# A minibinder on the strands of a DUF4489 domain

The surface this binder covers is made mostly of β-strands, with backbone groups available for pairing, hydrophobic side chains between them and a loop at one end. It belongs to a DUF4489 domain-containing protein from an unclassified Clostridium. All structures and binding outcomes here are computed, and none is measured.

Target sequence: MVQLPLVPGVPGIPITVAKVVVNTSCLHDPQIKLEFVMNIDIPANVTITNLTFQAFKFCNNMCKKTPVGPPWYFKNKFMAETNAIFSFFVYDCDISESKCCTYIVEATPYS

Starting binder, 63 residues: MKIKPIVTVEIVEEDPDDDDDEEGVLVIEFYADEDDKPMARVLERRGKLSPDRVEYEFTVVDL

Structure prediction before any mutation:
């Protein structure tokens, strides 16, 4: 469970909200699908929510993260304390040279 | 505001019987946050005979 700070008038920074490590070194031509279901708890003092979710991967000790799939936008208006569910999935079919990949999802508030 | 993710990983292997005799273990590690300790680990030993295509699907709830 990850806390996201929401400060009025302050630009949001990306926060990692999901991480999974997949080692496919024993597989031939693997194709990976990752599905993320975000259970979002919105406090009563937040009436407008703008979140951008972006998946990235790091493979084989590379220091650069690489985007996987498009950004996903969660934009809603809330009148009271609310629980929301926002889901998306990404495909990674480009693993021919990279056998151990860390996948993360960053959530960026506002937008 | 709090976010609790549920992560599902599905892996498909094309041509599992290509000229690869490699032994190994498929490892999937799920993390609750950015710390170095995985919350859950799934291990699948390769070597089960399947003629064409191998699919792996794992679901972790309450990351």
């Amino acid at each position: 469970m990850v806390q996201l700070p929401l400060v009025p008038g302050v630009p949001g920074i990306p926060i990692t909200v999901a991480k999974v490590v997949v080692n496919t070194s024993c597989l031939h031509d693997p194709q990976i699908k990752l599905e993320f279901v975000m259970n979002i708890d919105i406090p009563a003092n937040v009436t407008i929510t703008n979140l951008t979710f972006q998946a990235f991967k790091f493979c084989n000790n590379m220091c650069k993260k690489t985007p996987v799939g498009p950004p996903w936008y969660f934009k809603n208006k809330f009148m009271a304390e609310t629980n929301a569910i926002f889901s998306f999935f990404v495909y990674d079919c480009d693993i021919s040279e990279s056998k151990c990949c860390t996948y993360i999802v960053e959530a960026t508030p506002y937008s | 505001m709090k976010i609790k993710p549920i992560v599902t990983v599905e892996i498909v292997e094309e041509d599992p019987d290509d000229d690869d005799d490699e032994e190994g273990v498929l490892v999937i590690e799920f993390y609750a946050d950015e710390d170095d300790k995985p919350m859950a680990r799934v291990l699948e030993r390769r070597g089960k005979l399947s003629p064409d295509r191998v699919e792996y699907e794992f679901t972790v709830v309450d990351l």

At the start, the binder's first strand pairs with target residues Q31 to D41, and its second with target K19 to N23. Each variant carries one mutation in the binder and is compared with the running best, initially the starting design.

## The second strand and the C-terminus

Does V25Y favour or disfavour binding to the target? It is predicted to do neither. On the second strand, valine only grazes target N23 and C26, and the larger tyrosine does no more.

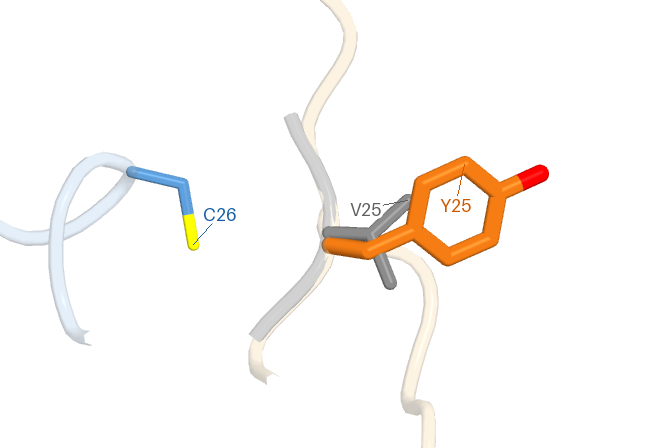
V25Y beside target C26, with the old side chain gray, the new one orange and the target's residues blue. These views use one predicted model apiece and draw its polar contacts as dashes; the discussion ignores those that don't recur across predictions.

How does V25L change affinity? It probably leaves the predicted affinity unchanged. Leucine brushes the same two residues, while binder E34 loses its hydrogen bond and packing with target T16 at no evident cost.

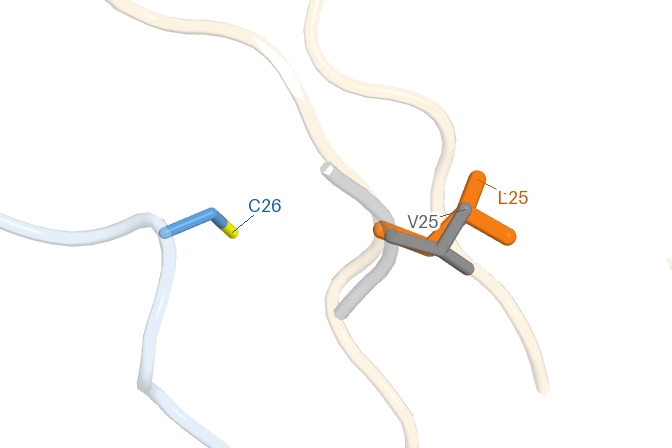
V25L beside target C26.

Is the V25A variant expected to keep, gain or lose binding? It is likely to keep it, by prediction. Alanine retains just a faint touch on target C26. Large and small side chains fare alike, suggesting that this one contributes little, and V25 stays.

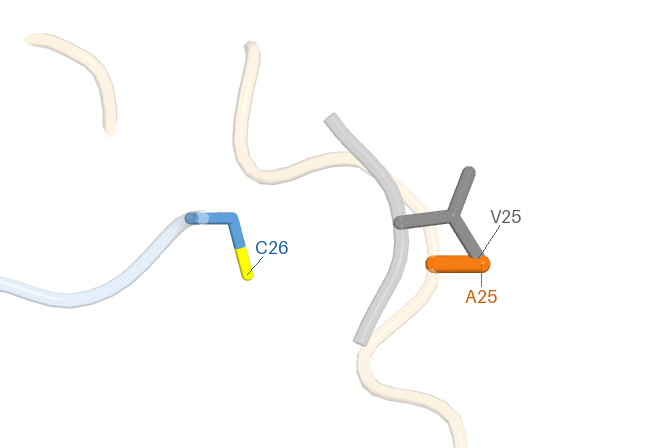
V25A beside target C26.

Will the target be bound less tightly after L63F? No, about equally tightly in the model. Neither side chain at the binder's C-terminus makes a lasting target contact, and binder R46 slips off target C26 without apparent penalty.

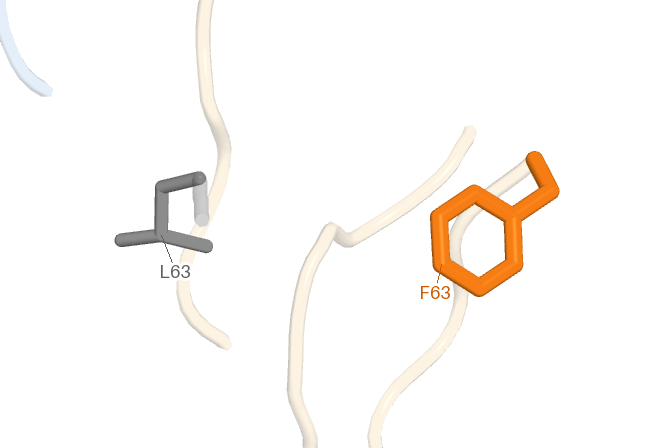
L63F, with the old binder laid onto the new pose and no target residue near enough to draw.

## Side chains along the strands

Following T8Y, how does the binder compare with the running best? It is predicted to bind comparably. Tyrosine keeps the first strand's backbone hydrogen bond to target E35 and adds packing on E35 and V37. Binder I11 reaches target T24, while binder R46 leaves target C26. The changes bring no net benefit, so T8 stays.

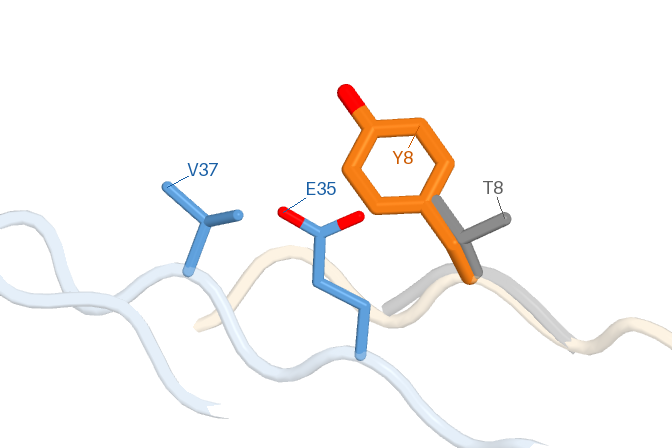
T8Y with target E35 and V37.

Does L26N favour or disfavour binding? It is predicted to disfavour it. Leucine on the second strand rests against target T24 and L27, whereas the variant cannot be placed on the target with confidence. A polar amide is plausibly a poor substitute on this largely nonpolar patch, and L26 is retained.

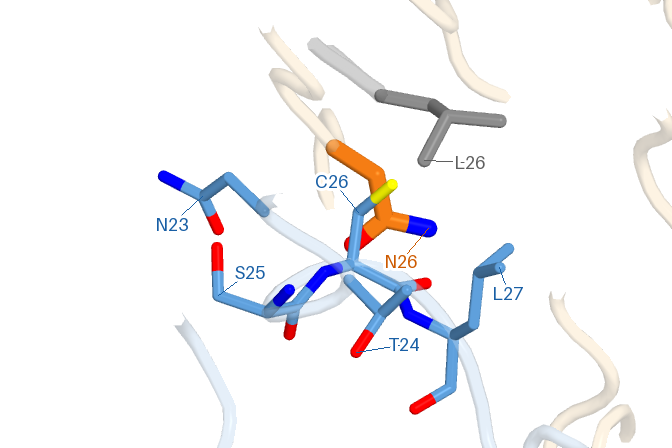
L26N laid onto the earlier design's pose, near target N23, T24, S25, C26 and L27.

How does E55D change affinity? It probably raises the predicted affinity, and by a wide margin. Glutamate on the fourth strand has no stable target contact, but aspartate packs on target N23 and pairs with its backbone. Binder V27 gives up that same pairing, and binder L26 and I28 leave target T24 and V22. Binder I11 and V9 take over those two sites, and binder L49 meets target L27.

The fourth strand thus appears to displace the second. Since the charge is unchanged and the new hydrogen bond uses the backbone, the gain probably reflects this rearrangement, though the contacts do not show why a shorter side chain prompts it. E55D becomes the running best.

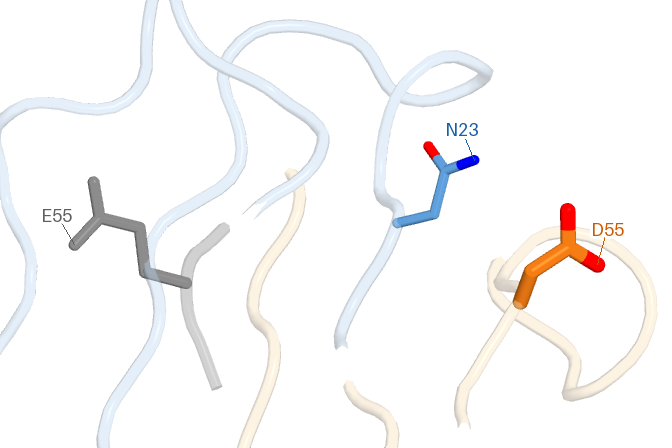
E55D with target N23, the old binder laid onto the new pose.

Is the I11N variant expected to keep, gain or lose binding? It is likely to lose a great deal of predicted binding. Isoleucine on the first strand packs on target T24, while asparagine merely skims P30 and Q31. Binder V9, F30 and V54 lose target V22, V20 and L27, respectively. The strand pairing also slips, with binder R53 bonding to target N23 and D55 to target V21. The hydrophobic I11 may help hold the alignment, and it stays.

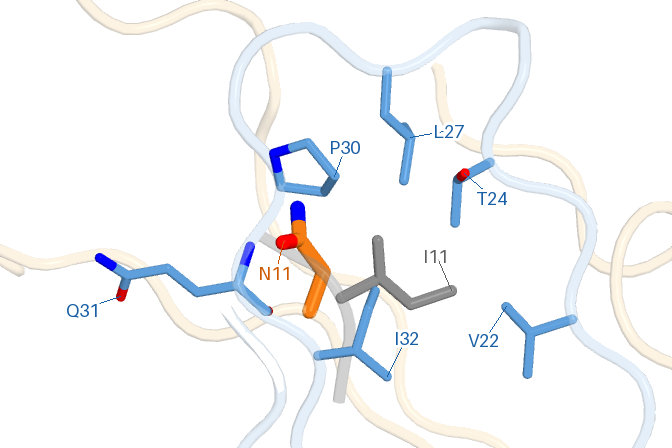
I11N among target V22, T24, L27, P30, Q31 and I32.

## The chain ends and the paired strands

Will the target be bound less tightly after L63F, this time on top of E55D? No, about equally tightly, the model suggests. Leucine now packs on target M1. Phenylalanine instead bonds to the backbone of that residue and lies against target V2, I15 and V17. The broader contact yields no clear gain and is not adopted.

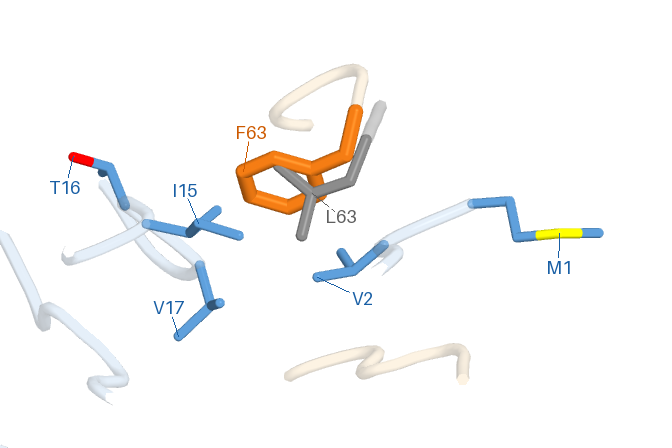
L63F with target M1, V2, I15, T16 and V17.

Following E10K, how does the binder compare with the running best? Its computed binding is comparable. The first strand's backbone bond to target K33 survives the charge reversal, and binder V61 picks up target A18. A contact made through the backbone may explain this tolerance, and E10 stays.

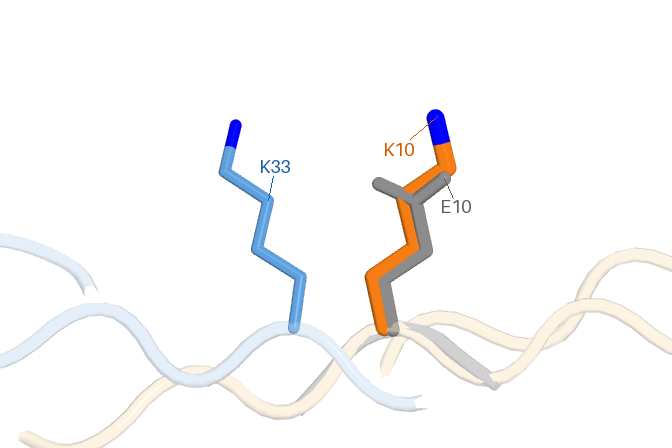
E10K with target K33.

Does K4Q favour or disfavour binding? It strongly disfavours predicted binding. Glutamine preserves the first strand's backbone bond to target N39, so the local contact does not explain the drop. Farther away, binder V9, I11 and L49 lose target V22, T24 and L27. Binder V7 gains target V20, and binder E14 bonds to target Q31 but comes near the like-charged D29. These distant shifts may be responsible, and K4 is kept.

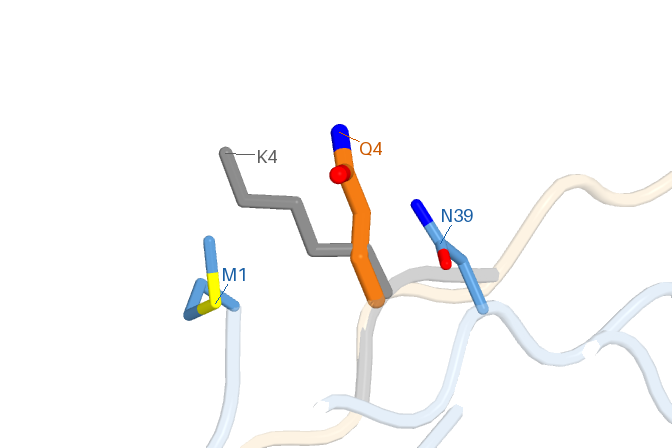
K4Q with target M1 and N39.

How does L63M change affinity? It probably leaves the modelled affinity where it is. The flexible methionine only brushes target M1, where leucine packs, which suggests that this packing matters little. The running best stands.

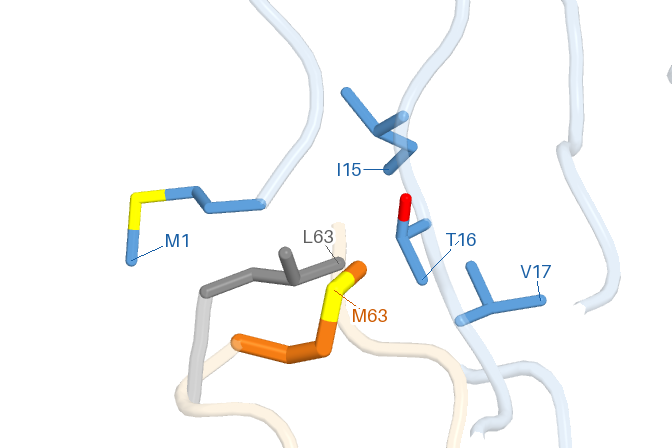
L63M near target M1, I15, T16 and V17.

Is the I3G variant expected to keep, gain or lose binding? It is likely to lose binding, as modelled. Isoleucine sits among target V17, M38, I40 and F53, while glycine hardly reaches M38 and N39. Binder K4 loses its backbone bond to target N39, and binder P5 and V7 shift to other partners. Glycine presumably both empties the hydrophobic site and loosens the first strand, so I3 remains.

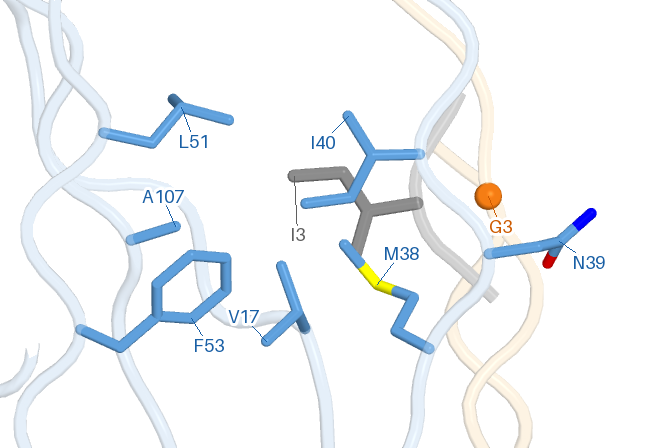
I3G among target V17, M38, N39, I40, L51, F53 and A107.

Will the target be bound less tightly after Y56E? Yes, less tightly in the prediction. Tyrosine on the fourth strand scarcely meets target V21, while glutamate packs on the nonpolar V20, a poor partner for a charge. Binder I3 loses target F53, and binder I11 moves from target T24 to V22, which binder V9 leaves. Despite a new backbone bond from binder E14 to target H28, the altered fit seems poorer, and Y56 stays.

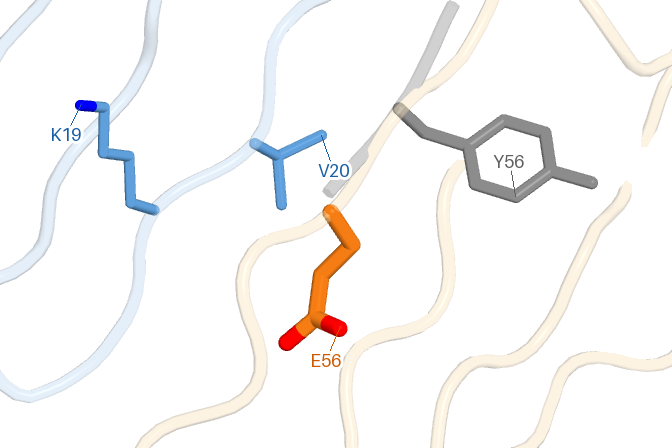
Y56E with target K19 and V20, the old binder laid onto the new pose.

Following L63N, how does the binder compare with the running best? It is predicted to bind better. Asparagine trades leucine's contact with target M1 for packing on V2 and a hydrogen bond to the backbone of Q3. Binder V61 also settles onto target V17 and A18. An amide can bond to exposed backbone as the side chains of leucine, phenylalanine and methionine cannot, which may explain the gain. L63N joins E55D in the running best.

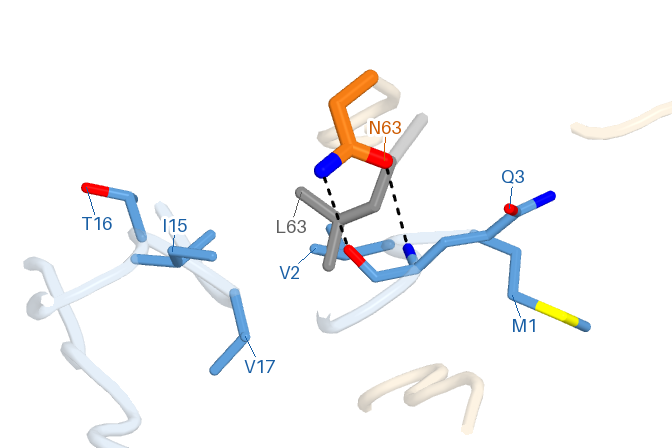
L63N with target M1, V2, Q3, I15, T16 and V17.

Does T8F favour or disfavour binding? It is predicted to disfavour it greatly. Like tyrosine earlier, phenylalanine keeps the backbone bond to target E35 and adds packing on E35 and V37. However, binder V9 loses target V22, and binder L49 and R53 leave target L27. Binder L26 returns to target T24 and L27, and binder V7 gains target V20. Tyrosine was tolerated before the rearrangement, so the ring may conflict with the newer pose, although the two side chains are never compared in the same design. T8 stays.

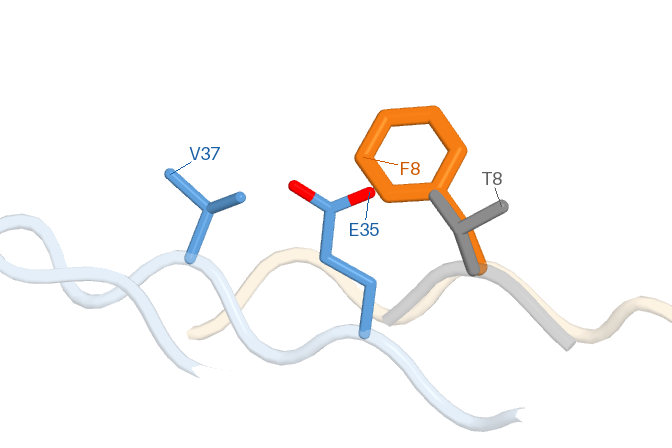
T8F with target E35 and V37.

## What this target wants from a binder

The best design overall carries E55D and L63N. Its interface is modelled with confidence, and its predicted binding is far better than that of the start.

Final binder: MKIKPIVTVEIVEEDPDDDDDEEGVLVIEFYADEDDKPMARVLERRGKLSPDRVDYEFTVVDN

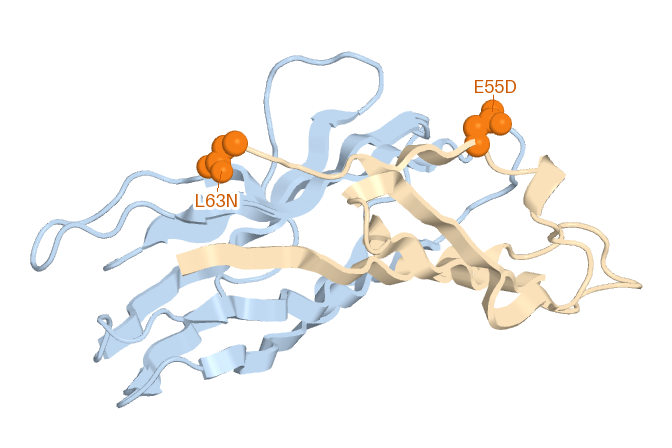
The whole final complex, with the target pale blue, the binder pale orange and side chains that differ from the start as orange spheres.

The predictions favour backbone pairing along two target strands. The binder's first strand follows target Q31 to D41, while binder D55, E57 and T59 pair with target N23, V21 and K19.

They also favour hydrophobic side chains along this seam: binder I3 in the cluster around target M38 and F53, and binder I11 on target T24. Binder M1, V9, L49 and F58 add nonpolar packing, though none is tested directly. Contact between binder V9 and target V22 disappears in every large setback, making it a useful sign of the preferred pose. At the C-terminus, a small polar asparagine does better than the hydrophobic residues tried.

Binder position 10 tolerates a charge reversal, and position 25 accepts varied sizes in the starting pose. The predictions argue for keeping binder K4, T8 and Y56, and against glycine at position 3 or asparagine at 11 or, in the starting pose, at 26. Extra aromatic contact earns nothing in these variants, so judge each mutation by its effect on the whole interface.